A tyrosine sits in a short loop of the target, an HTH marR-type domain-containing protein from Levilactobacillus. Around it lies a site rich in lysines and arginines, with a nonpolar helical patch and a stretch of strand. Here we compare a ranked series of nanobody variants against that surface. All structures and outcomes are computed predictions, and none has been measured.

The target sequence: MVKHEQLQELTRIYGLVTQCYNQPLAELSLNLPQCQLLTYVAGEELSVAQAAQKLGFSATRTSNLVVDLCKRGYLSQRVATKDRRRRYLTLTVLGQKKLDLIQKKLPATLDATLQQLQRAGE

The starting nanobody: QLQLVESGGGLVQAGGSMRLSCAASGSDSGYVFGWHRQAPGKQRELVAAIYEDDGASDDSVKGRFTISRDNTKNTVYLQMNSLKVEDTAVYYCARPGDEGGLPEYWGQGTQVTVSS

Structure prediction before any mutation:
Amino acid sequence: MVKHEQLQELTRIYGLVTQCYNQPLAELSLNLPQCQLLTYVAGEELSVAQAAQKLGFSATRTSNLVVDLCKRGYLSQRVATKDRRRRYLTLTVLGQKKLDLIQKKLPATLDATLQQLQRAGE
Amino acid sequence: QLQLVESGGGLVQAGGSMRLSCAASGSDSGYVFGWHRQAPGKQRELVAAIYEDDGASDDSVKGRFTISRDNTKNTVYLQMNSLKVEDTAVYYCARPGDEGGLPEYWGQGTQVTVSS
């Protein structure tokens, strides 16, 4: 069972993360789950099921997120080169541009926020 | 039913400029639109895409072609500058199907011919 102090610390960690993202994402018409999915897909080859696991979402919620980003042209699905029956998510040219814009808009305090998260993990 | 109609093509000298238009027949916010082109004997290729105000051009036309959108006219534009003979093609606007993915709705195309 999570103790009260652990709940307060988790809430503090979440607050630090949202302070970094809230304004940049709102300016780009994105929410945090969308940013997370774009970030994960840029870093590795993922199926929808693997993306759901990384996000901590249901398969349905993740599928809806993927469909939305595909409609916007930020993501696409491709056939895996090693198993043509498998599909994985890829970042499009628009998606990469969007991710680059997020990176440019992140606040100058990002290093300090990451440092606080490292200390909280200790 | 969604209808896409391209216009603005024609003959232009190398180094010149041209603006293509794609009019959509219905409200279709929430989807990406793309401009593609097909030169004689070549495969159709994406040259630019736009979602709302987020536009990007393919590296092959980077810095020369700019995609834009006018929601009041339900129209997507492709501004083509510094045109080269290799830009000669039929230009198509397109949108993916309702679930996203590969383009499913295509216009009839407009011919762009760049002479030297």
């Amino acid at each position: 069972m999570v103790k009260h102090e652990q709940l307060q610390e988790l809430t503090r960690i979440y607050g630090l993360v949202t302070q970094c993202y809230n304004q940049p994402l709102a300016e780009l018409s994105l929410n945090l789950p969308q940013c997370q999915l774009l970030t994960y897909v840029a870093g590795e080859e993922l199926s929808v099921a693997q993306a759901a696991q990384k996000l901590g979402f249901s398969a349905t919620r993740t599928s809806n997120l993927v469909v939305d980003l595909c409609k916007r042209g930020y993501l696409s699905q491709r056939v895996a080169t090693k198993d043509r029956r498998r599909r994985y998510l890829t970042l499009t040219v628009l998606g990469q541009k969007k991710l680059d814009l997020i990176q440019k808009k992140l606040p100058a305090t990002l290093d300090a926020t990451l440092q606080q998260l490292q200390r909280a993990g200790e | 039913q969604l209808q896409l109609v391209e216009s603005g093509g024609g003959l232009v000298q190398a180094g010149g400029s041209m603006r293509l238009s794609c009019a959509a027949s219905g409200s279709d916010s929430g989807y990406v639109f793309g401009w593609h082109r097909q030169a004689p004997g070549k495969q159709r290729e994406l040259v630019a895409a736009i979602y709302e105000d987020d536009g990007a051009s393919d590296d092959s036309v980077k810095g020369r072609f700019t995609i834009s959108r006018d929601n009041t006219k339900n129209t997507v534009y492709l501004q083509m500058n510094s045109l080269k003979v290799e830009d000669t093609a039929v230009y198509y606007c397109a949108r993916p199907g309702d679930e996203g993915g590969l383009p499913e709705y295509w216009g009839q195309g407009t011919q762009v011919t760049v002479s030297s």

Numbering runs sequentially along each chain, without an antibody scheme. At the start, the binder's CDR1 loop rests Tyr31 on target Lys71, while its Val32 makes a backbone hydrogen bond with that lysine. CDR2 reaches target Arg72, the loop tyrosine Tyr74, and the helix bearing Val93, Leu94, Lys97 and Lys98. Every mutation is in the binder, and each variant is compared with the template, the best design so far.

Against the target, G30D with D54E makes for a worse predicted binder. In the template, CDR1's Gly30 only grazes target Lys71, while CDR2's Asp54 hydrogen-bonds to target Tyr74 and forms a salt bridge with Lys98. Glutamate keeps the charge but adds a carbon, which may spoil that geometry. The variant has no reliable pose, though, and either mutation could be responsible.

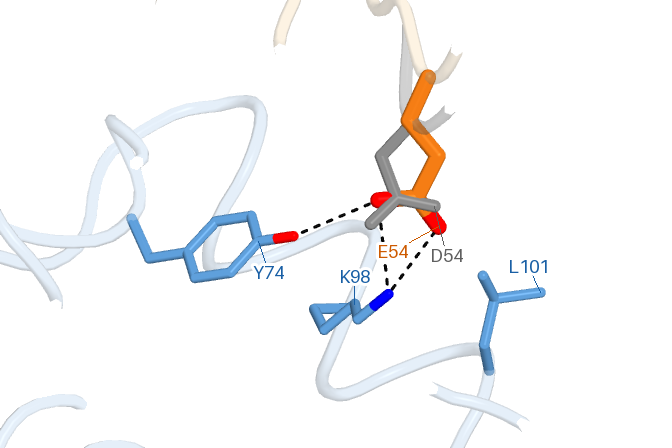
D54E, with the old side chain in gray, the new one in orange, and target Tyr74, Lys98 and Leu101 in blue. These views use one predicted model apiece and draw its polar contacts as dashes; the text follows the consensus of the predictions, so the two can differ.

The prediction for G30E with V32E places the pair below the template. Binder Val32 normally lies against target Arg72 and Gly73, and where the two glutamates would settle is uncertain. Acids look like natural partners for a basic surface, but burying a charge where a small nonpolar group sat may cost more than the attraction returns.

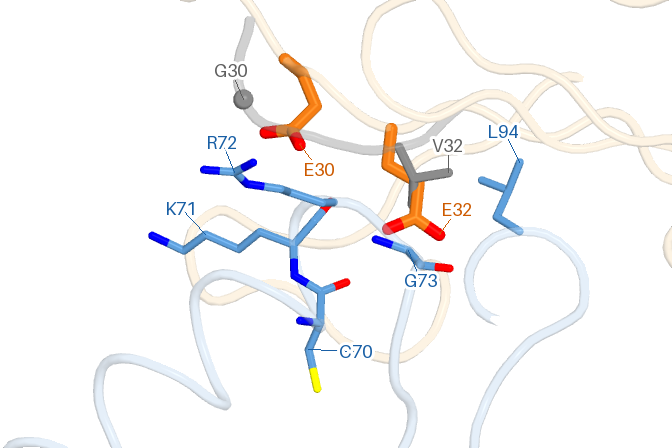
V32E and G30E laid onto the template's pose, beside target Lys71, Arg72 and Gly73.

If the binder acquires D54N, the complex is expected to be less stable. Asparagine is about the size of aspartate and can still hydrogen-bond, but it cannot form the salt bridge to target Lys98. No dependable structure emerges, yet this single mutation suggests that the charge matters.

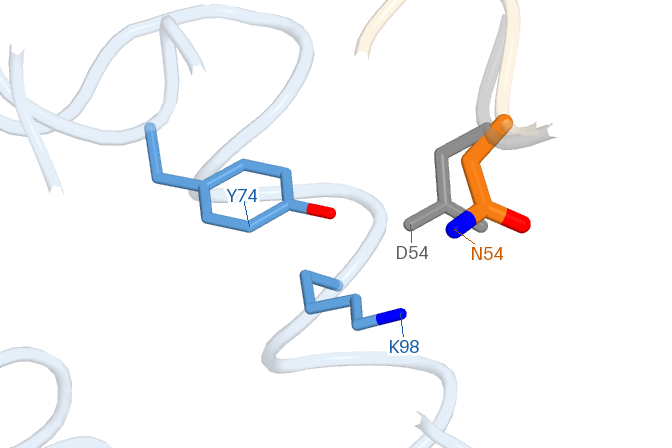
D54N overlaid on the template's pose, with target Tyr74 and Lys98.

Adding D54W and A56Y should make binding weaker. Tryptophan removes the acid facing target Lys98, and tyrosine puts a large ring where binder Ala56 fits against target Val93 and Leu94. Lost charge and crowding are both plausible causes, although neither ring can be placed with confidence.

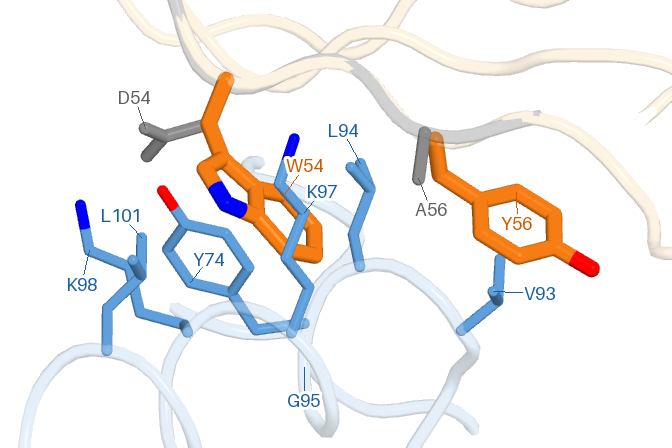
D54W and A56Y laid onto the template's pose, near target Tyr74, Val93, Leu94 and Lys98.

D54E paired with D98Q makes for a poorer binder in the prediction. The binder's Asp98, in CDR3, only brushes target Lys71 beforehand, and the new arrangement is unresolved. Both variants containing Glu54 have fallen behind, which casts suspicion on the longer acid without isolating it.

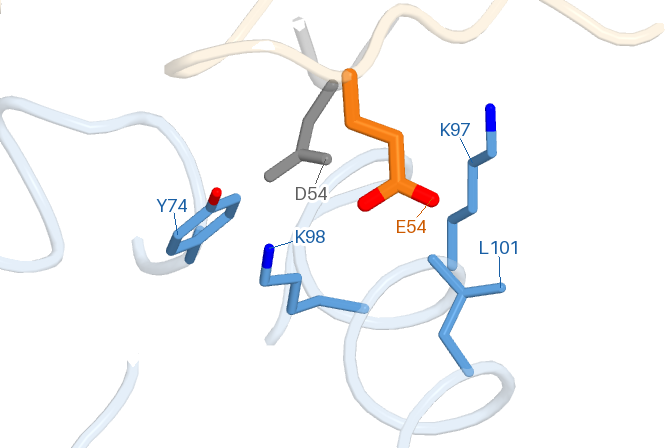
D54E overlaid on the template's pose, with target Tyr74, Lys97, Lys98 and Leu101.

The computed ranking puts G100H above the template. Gly100, in CDR3, makes only glancing contact with target Cys70 and Lys71. His100 instead pairs its backbone with that of Gln77 on the target's strand, and both leans on and hydrogen-bonds to target Arg87. Binder Glu99 also gains a backbone hydrogen bond to Gln77. Histidine offers a flat, polar ring and a less flexible backbone than glycine, which probably help the loop settle along the strand. This variant becomes the template.

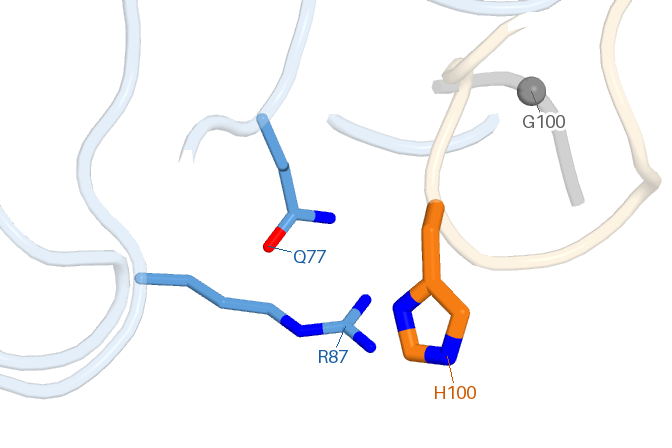
G100H with target Gln77 and Arg87, the old binder laid onto the new pose.

With Y51D and E99R, the complex is predicted to be more stable. In CDR2, position 51 trades packing against target Arg72 for a hydrogen bond to Tyr74, while binder Arg99 keeps the backbone bond to target Gln77. Contacts shift elsewhere too. Binder Leu46 meets target Val93, and binder Asp98 and Gly101 gain backbone bonds to target Lys71 and Ser76, respectively. In exchange, Lys71 loses its Tyr31 packing and Val32 backbone bond, and Tyr74 loses its bond to binder Asp54. The nanobody seems to reseat itself, and neither mutation can take sole credit. Both are carried forward.

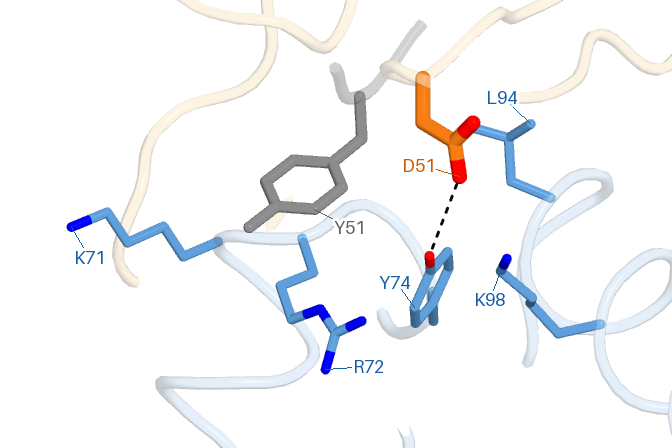
Y51D among target Lys71, Arg72, Tyr74, Leu94 and Lys98.

Introducing A49D and L102N is expected to make binding far weaker. In the template, CDR2's Ala49 touches target Leu94, and CDR3's Leu102 lies across target Ser76 and Arg78. The variant yields no trustworthy pose, but turning both nonpolar contacts polar probably sacrifices packing, and a leucine offers nothing to compensate a nearby charge.

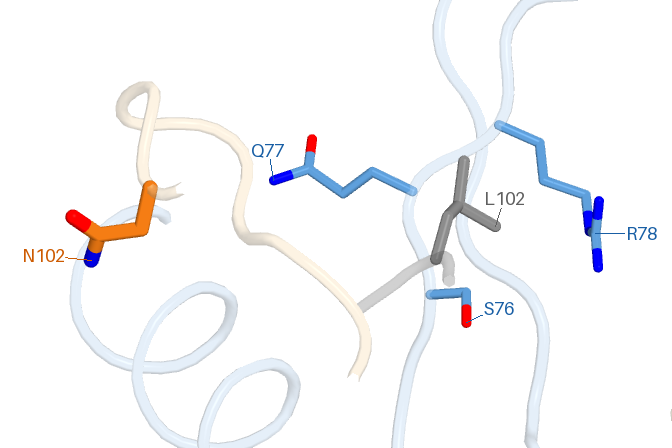
L102N laid onto the template's pose, beside target Ser76, Gln77 and Arg78.

A49F with D58M makes for a much worse predicted binder. Phenylalanine suits target Leu94 chemically, but may be too large for the space that binder Ala49 occupies. Asp58, also in CDR2, hardly reaches target Val93, and without a clear pose the methionine's effect is unknown.

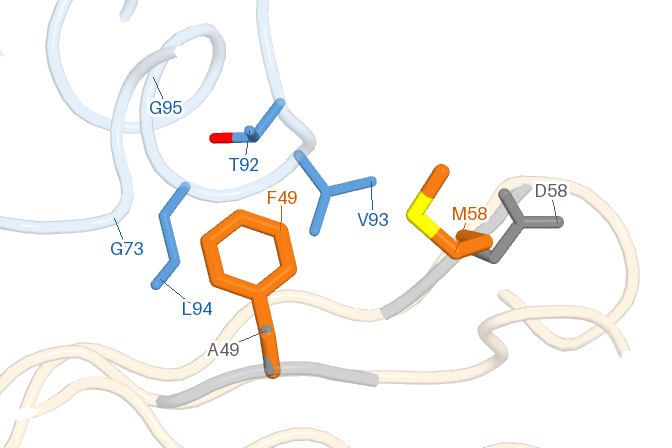
A49F and D58M overlaid on the template's pose, near target Gly73, Val93 and Leu94.

Modelling places G55T far below the template. Binder Gly55 skims target Leu94 and Lys97, and the threonine version cannot be positioned reliably. Glycine allows tight turns and close approaches, so a branched side chain may not fit CDR2 as it sits in this particular template.

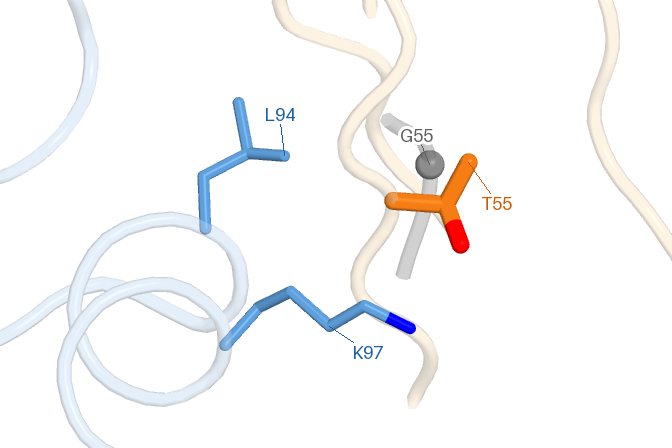
G55T laid onto the template's pose, with target Leu94 and Lys97.

If the binder takes on D53E, the modelled complex is about as stable as before. CDR2's Asp53 scarcely contacts target Lys98, whereas the longer glutamate forms a salt bridge with it and a hydrogen bond to target Ser29. The added contacts bring no clear benefit, perhaps because they must displace water and restrain a flexible side chain. The template keeps Asp53.

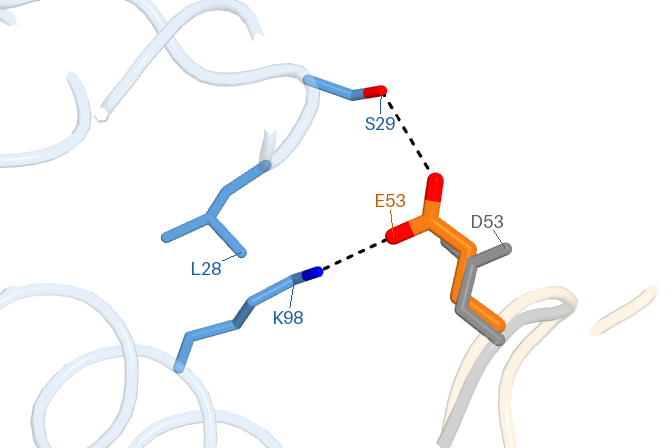
D53E with target Leu28, Ser29 and Lys98.

Adding G55V should weaken predicted binding greatly. Valine has roughly threonine's shape without the hydroxyl, and it too leaves no credible pose in place of glycine's light contact with target Leu94 and Lys97. The shared result points to shape more than polarity as the difficulty in this template.

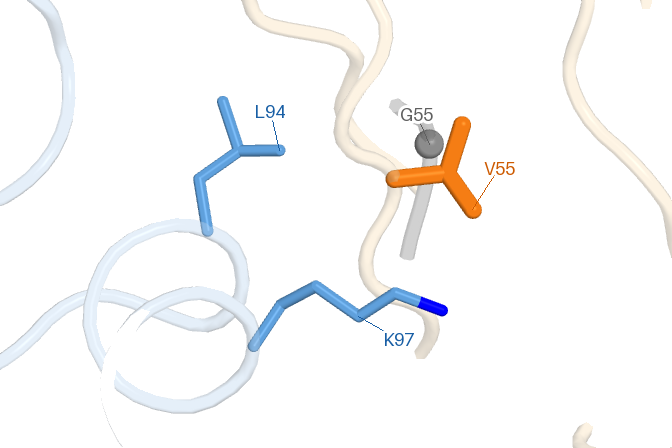
G55V overlaid on the template's pose, beside target Leu94 and Lys97.

V32Q makes for a worse binder by prediction. Binder Val32 covers target Arg72 and Gly73, while glutamine keeps only the Arg72 contact. A compact nonpolar side chain appears to fit better against the backbone that the target's glycine leaves exposed.

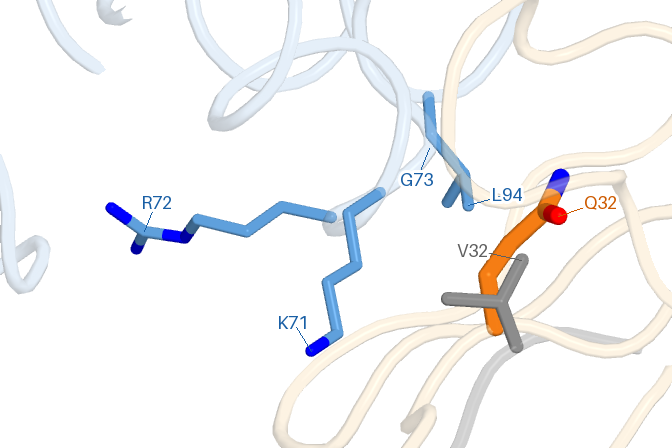
V32Q with target Lys71, Arg72, Gly73 and Leu94.

The computed result for D51F with R99H falls far below the template. Phenylalanine cannot reproduce the hydrogen bond from binder Asp51 to target Tyr74. Histidine could in principle keep the backbone bond from position 99 to target Gln77, but the pose is too uncertain to tell, and the two effects cannot be separated.

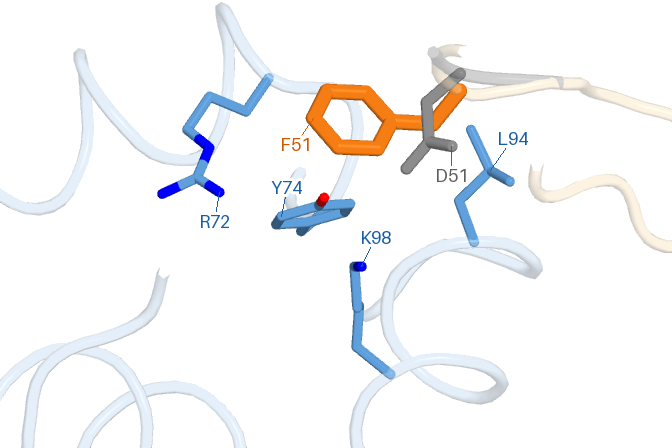
D51F laid onto the template's pose, near target Arg72, Tyr74, Leu94 and Lys98.

Given D51Y and G55T, the complex is expected to be more stable. The restored Tyr51 gives up the bond to target Tyr74 and rests on Arg72 again, and Thr55 makes a backbone hydrogen bond to target Lys97. Binder Tyr31 and Val32 recover their hold on target Lys71, and Asp54 regains its bond to Tyr74. The binder's Leu46 and Ala49 packing and its Asp98 backbone bond are lost. This becomes the template.

Only position 51 distinguishes this variant from the earlier G55T variant, so threonine fares very differently alongside tyrosine and aspartate. A likely reading is that Tyr51 seats CDR2 in a way that leaves room for it.

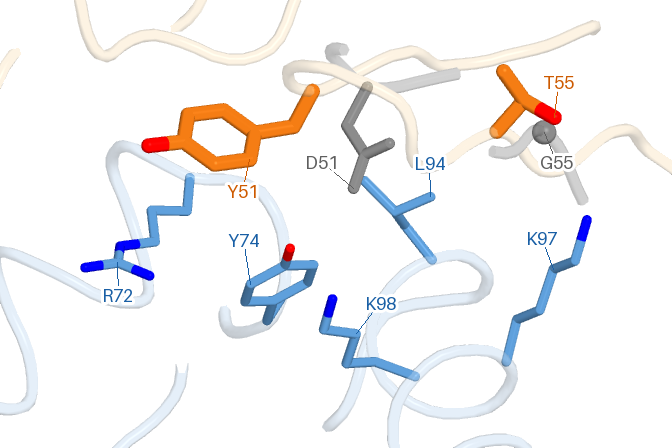
D51Y and G55T with target Arg72, Tyr74, Leu94, Lys97 and Lys98.

Adding Y51Q is predicted to make binding weaker. Glutamine still touches target Arg72 and adds a hydrogen bond to Tyr74, while binder Leu46, Ala49 and Gly101 pick up contacts. However, the Val32 backbone bond to target Lys71 disappears, as does His100's packing on target Arg87. Those losses may outweigh the gains.

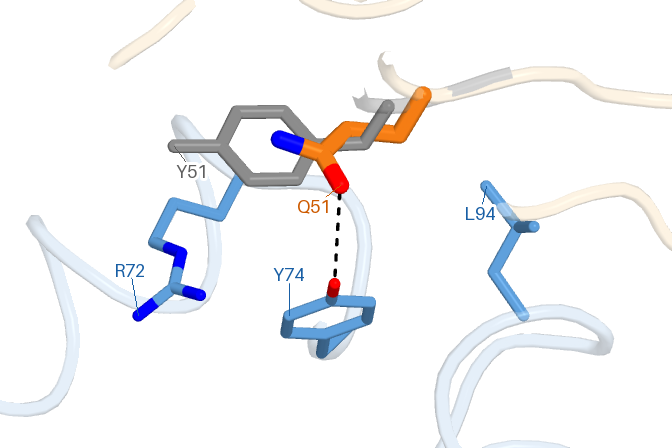
Y51Q beside target Arg72, Tyr74 and Leu94.

Y51Q together with T55D makes for a worse modelled binder. Asp55 preserves the backbone bond to target Lys97, but Gln51 now only grazes target Arg72, Tyr74 and Leu94. The binder gains packing along the target's Val93 to Lys97 stretch, while losing the Tyr31 and Val32 contacts with Lys71 and the His100 packing on Arg87. An acid near Lys97 is apparently not enough to offset losing the tyrosine.

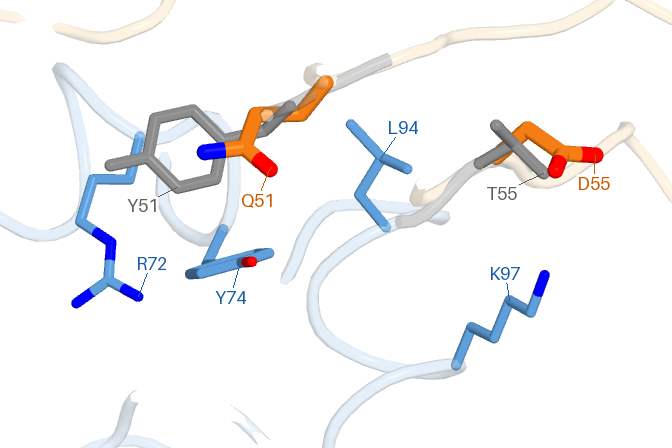
Y51Q and T55D with target Arg72, Tyr74, Leu94 and Lys97.

The prediction for D54I with D98E places it below the template. Isoleucine retains the packing against target Leu94 but loses the Tyr74 hydrogen bond and the Lys98 salt bridge. In CDR3, the binder's Asp98 had rested on target Lys71, and Glu98 only brushes that residue and Val67. Both changes thin the interface, so either may contribute.

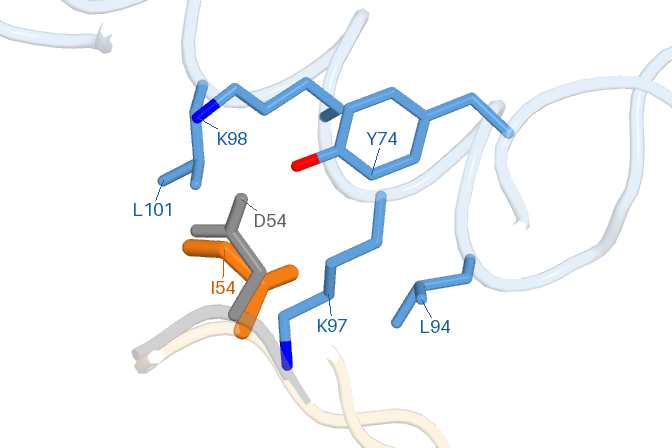
D54I among target Tyr74, Leu94, Lys97, Lys98 and Leu101.

The best design overall carries G55T, E99R and G100H, with position 51 back at tyrosine. It ranks far above the start in the predictions, and its interface is modelled with moderate confidence.

Its sequence: QLQLVESGGGLVQAGGSMRLSCAASGSDSGYVFGWHRQAPGKQRELVAAIYEDDTASDDSVKGRFTISRDNTKNTVYLQMNSLKVEDTAVYYCARPGDRHGLPEYWGQGTQVTVSS

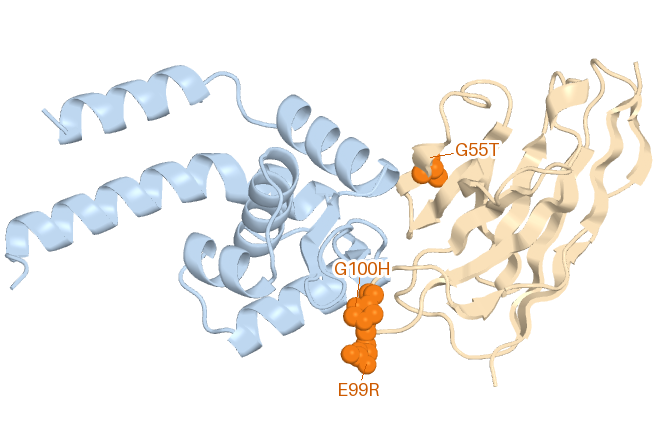
The whole final complex, with the target in pale blue, the binder in pale orange, and side chains that differ from the start as orange spheres.

The predictions favor a binder that engages this target with all three loops. In CDR1, that means Tyr31 on target Lys71 and a compact nonpolar Val32 against Arg72 and Gly73. In CDR2, it means Tyr51 on target Arg72 and a short acid at 54 linking Tyr74 and Lys98, since every variant that replaces Asp54 ranks lower. In CDR3, His100 against target Gln77 and Arg87 is the one improvement traced to a mutation made alone. Arg99 bonds through the backbone, so the value of its side chain is unsettled.

The predictions disfavor glutamine at binder positions 32 and 51. With the caution due to paired mutations, they also argue against bulk at 49 and 56, charge at 49 and a polar residue at 102. Extra acids bring no automatic reward from this basic surface. Positions 51 and 55 are best chosen together: branched residues at 55 fare badly alongside Asp51, while Thr55 with Tyr51 is the favored combination.